A tyrosine on a helix of YoeD, an uncharacterized protein from Bacillus subtilis, lies between isoleucines from both helices of the minibinder studied here. YoeD is the target. All structures are predictions, and each effect on binding is estimated from them rather than measured.

Target sequence: MYLTIEETAEYTNLSEDYIKSLVLEGKIRAVHDGEQFLIYKEQFKTHLEQLENYKALVQEILNEPIPEDIDVKDED

Starting binder: QSSSEKAERRLEMAINSIINKIRRIHRIARRKAKKAKSKKARAMIMARSYKKVKKLMQQISLLIMDHFVSQ

In silico complex, binder last:
Amino acid sequence: MYLTIEETAEYTNLSEDYIKSLVLEGKIRAVHDGEQFLIYKEQFKTHLEQLENYKALVQEILNEPIPEDIDVKDED
Amino acid sequence: QSSSEKAERRLEMAINSIINKIRRIHRIARRKAKKAKSKKARAMIMARSYKKVKKLMQQISLLIMDHFVSQ
């Protein structure tokens, strides 16, 4: 399956400019169809699994109860 | 092989450092929000911290991608 540069940037949580540079430098596997670069999605399989694990961990950190007790005690 | 294992450990250490920074940012924001005098002030404090966390998550993705393209 192939992704556009924009789709790859969203998928990896990286800037389009960075993804474009990787394509142009030949650091990631891509083809050009005459209109745009298409990036082979499966090369990122392990990278994306790793990223999703860290995203889940960070989400747990952020989901720690932010002081509802403080909101309840907003006495202004 | 051994070199690859060292690179993986360095990546893990760098990411864990960023995770620890995220924990600190969140804890500091909670402490400031606890002292805030209004719901608006609390929301602003938390929004600033979430913005910092989003940037740090992008750094994690960059580290993983940089590791991937270096192999």

Each trial makes one or more replacements in the template, the best binder so far.

Trial 1, p.Ile19Ala, is predicted to be strongly deleterious. Ile19, in the binder's first helix, rests against that tyrosine, target Tyr54, and nearby Leu57, whereas alanine only grazes target Leu57 and Ile61. A methyl group is probably too short to fill this hydrophobic space.

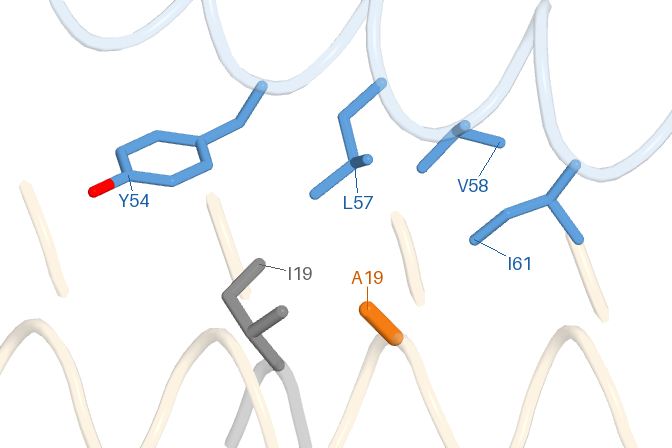
The p.Ile19Ala replacement, with the old side chain gray, the new one orange, and target Tyr54, Leu57, Val58 and Ile61 blue. In every panel, a dashed line is a polar contact in that particular model; the text counts only contacts that most of the models share.

Trial 2, p.Leu62Ile, is predicted to be neutral. From the second helix, either isomer covers target Leu14 and Tyr18, which suggests that this patch tolerates different branching. The template keeps leucine.

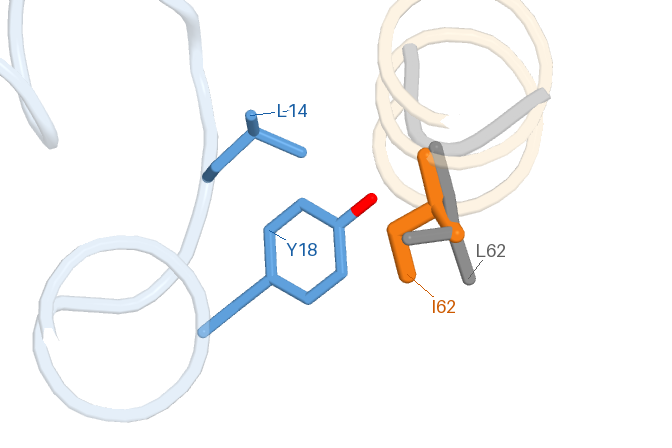
The p.Leu62Ile replacement beside target Leu14 and Tyr18.

Trial 3 introduces p.Ser3Pro/p.Lys34Arg/p.Val69Ala and is expected to give a weaker binder, though with some doubt. Binder position 3 has no stable contact either way, while position 34 trades packing against target Ile70 for a salt bridge to Glu68. Binder Ala69 still meets target Leu22 and Lys27, perhaps burying less surface than valine, but the contacts single out no cause.

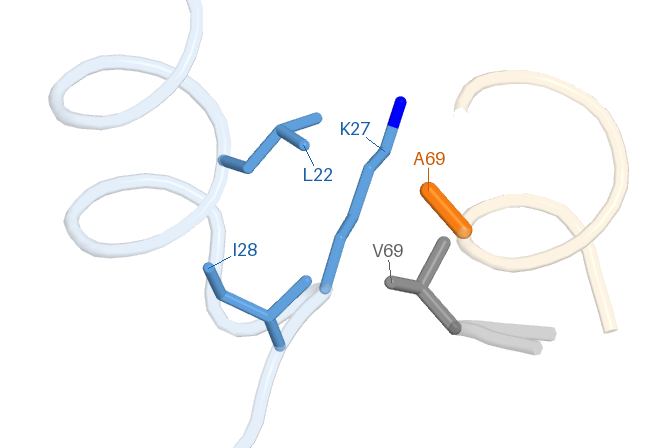
The p.Val69Ala replacement with target Leu22, Lys27 and Ile28.

In trial 4, p.Lys32Arg/p.Met65Phe/p.Phe68Tyr is predicted to be deleterious. Binder Arg32 gains a salt bridge to target Glu75, and binder Tyr68 hydrogen-bonds to target Gln43. However, phenylalanine at 65 loses methionine's contacts with target Tyr18, Leu22 and His47 while picking up Leu48. A poorer fit there may outweigh the polar gains.

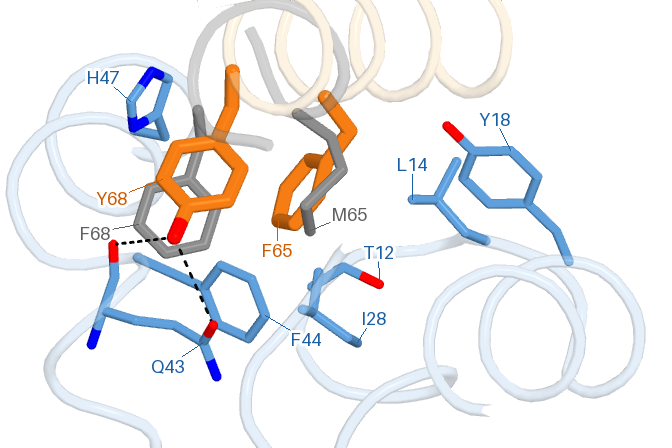
The p.Met65Phe/p.Phe68Tyr replacements among target Leu14, Tyr18, Gln43, Phe44 and His47.

Trial 5, p.Ser4Ala/p.Arg30Ala, is predicted to be beneficial. Binder position 4 makes no lasting contact in either form. In the first helix, Arg30 gives up a salt bridge to target Glu64 and a hydrogen bond to the backbone of Pro65, and the alanine sits against target Ile66. Binder His26 also shifts its hydrogen bond from the backbone of target Ile61 to that of Leu62. A small side chain may let the target's loop settle more comfortably, although neither replacement is tested alone. Both enter the template.

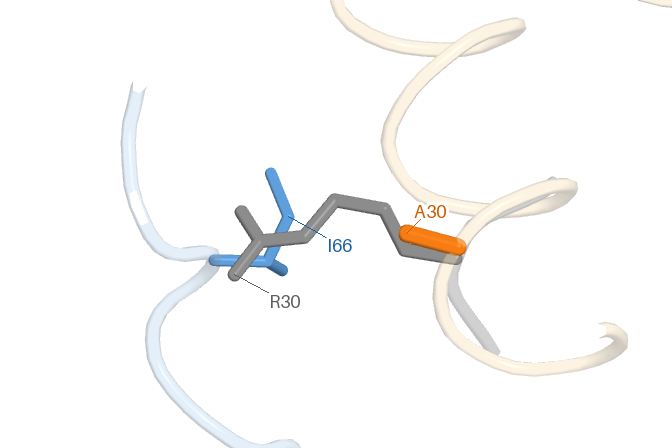
The p.Arg30Ala replacement near target Ile66, with the old binder superimposed on the new pose.

With p.Phe68Ala, trial 6 is expected to yield a stronger binder. Near the end of the second helix, Phe68 lies against target Gln43 and Phe44, while alanine has no stable partner. Elsewhere, binder Met57 gains contact with target Tyr54, though binder Met65 loses target Thr12. Removing the ring may let the helix seat better, a reminder that a contact need not be favorable. Ala68 is carried forward.

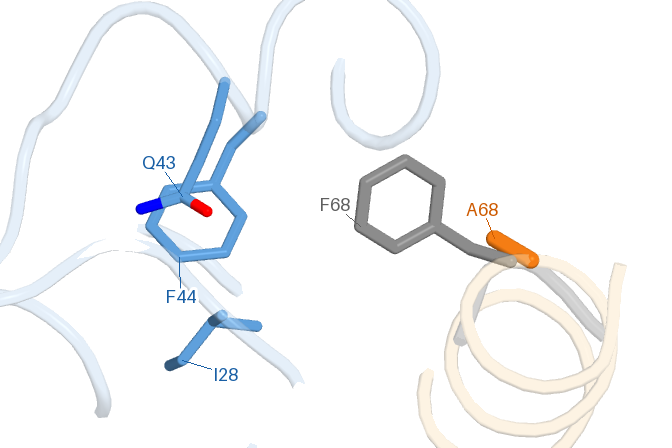
The p.Phe68Ala replacement beside target Ile28, Gln43 and Phe44.

Trial 7, p.Ile28Ser, is predicted to be neutral. Binder Ile28 only brushes target Val72, and serine similarly skims Asp74. Such a marginal contact seems to contribute little, and the template is unchanged.

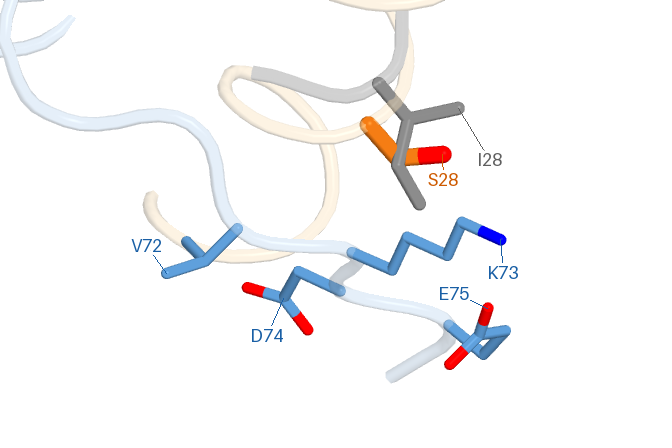
The p.Ile28Ser replacement near target Val72, Lys73, Asp74 and Glu75.

For p.Lys34His in trial 8, the prediction is also neutral. The template's Lys34 forms a salt bridge with target Glu68, which histidine loses. Other first-helix contacts appear, including a bridge from binder Arg27 to target Glu64, and may compensate. Lysine stays.

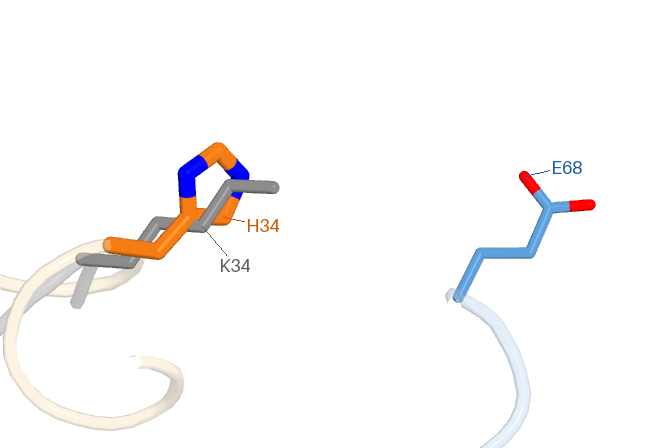
The p.Lys34His replacement with target Glu68.

Trial 9, p.Ile28Thr/p.Arg31Lys/p.Asp66Glu, is expected to leave binding about the same. Binder Thr28 adds a hydrogen bond to the backbone of target Lys73, and binder Lys31 preserves arginine's bond to the backbone of target Ile70. Binder position 66 loses its backbone hydrogen bond to target Tyr18. These changes may cancel or simply matter little, and none is kept.

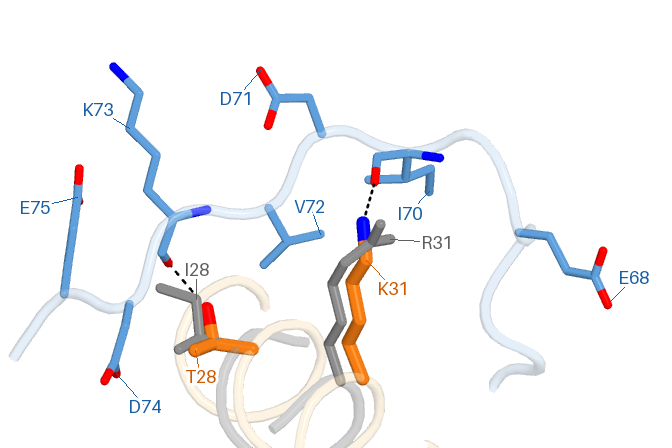
The p.Ile28Thr/p.Arg31Lys replacements along target Ile70, Val72, Lys73 and Asp74.

From p.Arg23Phe/p.His26Ile/p.Met57Glu in trial 10, a much weaker binder is expected. Binder Phe23 scarcely reaches target Ile61, where arginine rests in the template, and binder Ile26 cannot reproduce histidine's hydrogen bond to the target backbone. Binder Met57 spans target Tyr54, Lys55 and Val58, but glutamate retains only Val58. Placing a charge on this largely nonpolar surface is plausibly costly, though all three replacements could contribute.

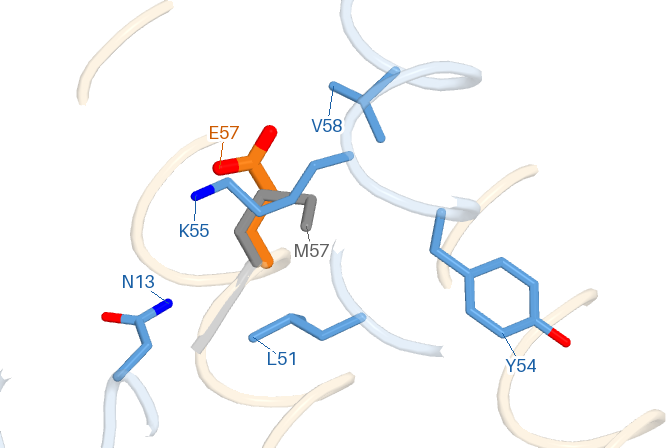
The p.Met57Glu replacement facing target Tyr54, Lys55 and Val58.

Trial 11, p.Arg27Asp/p.Val69Phe, is predicted to be highly deleterious. Binder position 27 exchanges target Ile66 and Ile70 for Val72, bringing a negative charge toward an acidic stretch. At binder position 69, phenylalanine keeps target Leu22 but leaves Lys27 for Ile28 and Phe44. Charge repulsion, crowding by the ring, or both could be responsible.

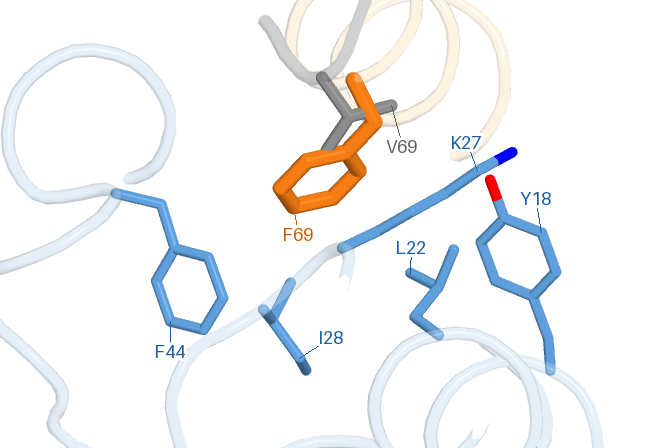
The p.Val69Phe replacement among target Leu22, Lys27, Ile28 and Phe44.

In trial 12, p.Gln1Ser/p.Arg24Leu/p.Met65Phe is expected to produce a far weaker binder. Binder position 1 has no stable partner before or after, and position 24 loses its contact with target Glu75. Binder Phe65 reaches target Ile28 in place of His47, and binder Ser61 loses its hydrogen bond to that histidine. The rigid ring may disturb the surrounding packing.

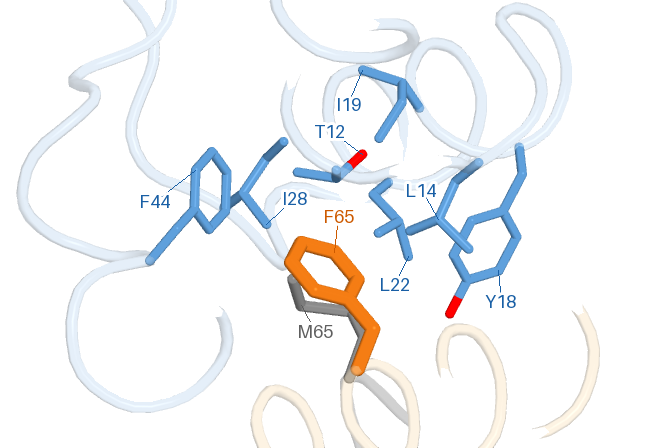
The p.Met65Phe replacement with target Leu14, Tyr18, Leu22, Ile28 and Phe44.

Trial 13 combines p.Met65Phe/p.Ala68Asn and is predicted to be deleterious. Binder Asn68 adds a hydrogen bond to target Gln50, and Phe65 keeps the same partners as methionine, so the local contacts do not explain the result. Farther off, binder Met57 and Val69 lose target Tyr54 and Lys27 respectively, hinting that the helix sits differently.

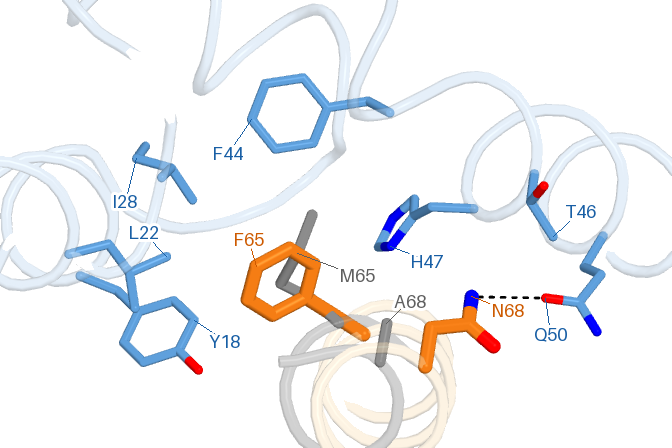
The p.Met65Phe/p.Ala68Asn replacements near target Tyr18, Phe44, His47 and Gln50.

For trial 14, p.Arg24Lys/p.Met65Tyr, the predicted effect is strongly deleterious. Binder Lys24 stays against target Glu75 and adds a hydrogen bond to its backbone. Binder Tyr65 retains methionine's neighbors, yet the same contacts with target Tyr54 and Lys27 disappear as in trial 13. Every design with an aromatic residue at 65 fares worse, suggesting that this pocket prefers a flexible chain, although other replacements always accompany the ring.

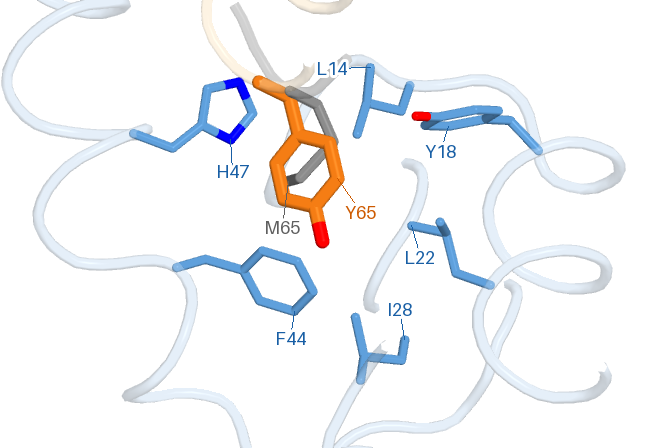
The p.Met65Tyr replacement among target Leu14, Tyr18, Leu22, Phe44 and His47.

Trial 15, p.Arg24His/p.Leu62Met/p.Asp66Ile, is expected to give a weaker binder. Binder position 24 loses target Glu75, position 62 keeps target Tyr18 but loses Leu14, and position 66 forfeits its backbone hydrogen bond to that tyrosine. The same bond is lost in neutral trial 9, so the other changes are likelier causes.

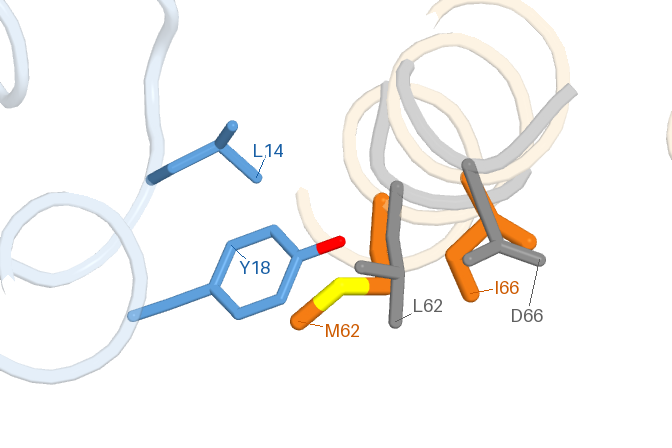
The p.Leu62Met/p.Asp66Ile replacements beside target Leu14 and Tyr18.

In trial 16, p.Lys32Arg/p.Ser61Ala/p.Ala68Asn is predicted to be beneficial. Binder position 32 has no lasting contact in either form. Binder Ala61 gives up serine's hydrogen bonds to target His47 and the Thr12 backbone but stays against Asn13, Leu14 and Leu51, where the leucines may favor a nonpolar neighbor. Binder Asn68 again hydrogen-bonds to target Gln50, and binder Arg23 gains a salt bridge to target Glu64. The contributions cannot be separated, and all three replacements enter the template.

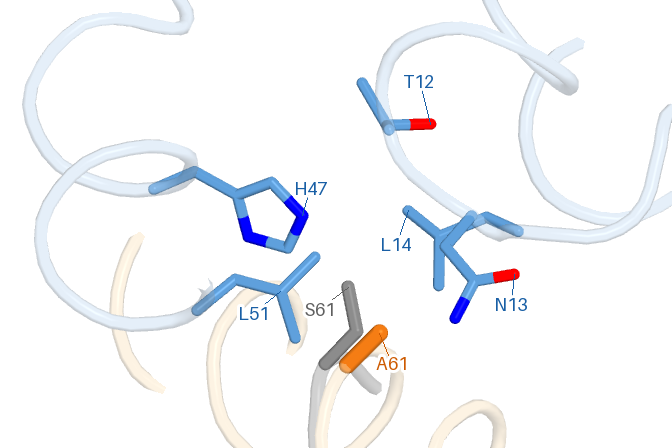
The p.Ser61Ala replacement with target Thr12, Asn13, Leu14, His47 and Leu51.

The best design overall carries p.Ser4Ala/p.Arg30Ala/p.Lys32Arg/p.Ser61Ala/p.Phe68Asn. It is expected to be a much stronger binder than the starting design, and its interface is predicted with confidence.

Final binder: QSSAEKAERRLEMAINSIINKIRRIHRIAARRAKKAKSKKARAMIMARSYKKVKKLMQQIALLIMDHNVSQ

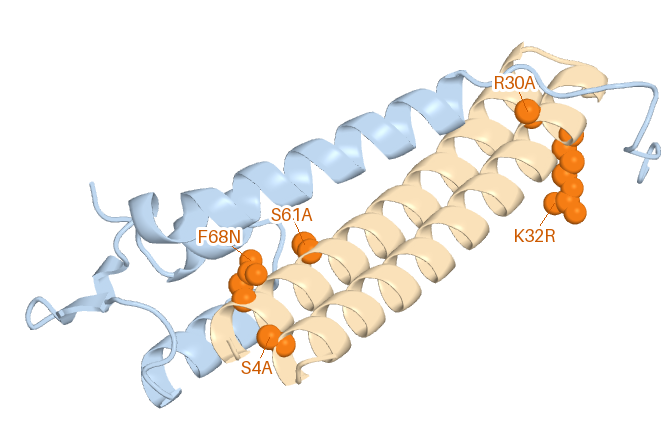
The final complex, with the target pale blue, the binder pale orange, and side chains that differ from the start as orange spheres.

Against YoeD, the predictions favor a hydrophobic surface built from both binder helices. Binder Ile15, Ile19, Ile22, Met57, Ile60 and Ile64 cover the target helix around Tyr54, with position 19 needing more bulk than alanine, and binder Arg23 and His26 add polar links alongside. Flexible Met65 suits the target pocket of Leu14, Tyr18, Leu22, Phe44 and His47, flanked on the binder by leucine or isoleucine at 62 and valine at 69. The favored design also has alanine at 30 and 61, each introduced alongside other replacements, and position 68 does well with alanine or asparagine in place of phenylalanine. Extra polar contacts with the target's acidic tail bring no reliable predicted gain. On evidence from combined replacements, the predictions argue against aromatic rings at binder positions 65 and 69 and negative charges at 27 and 57.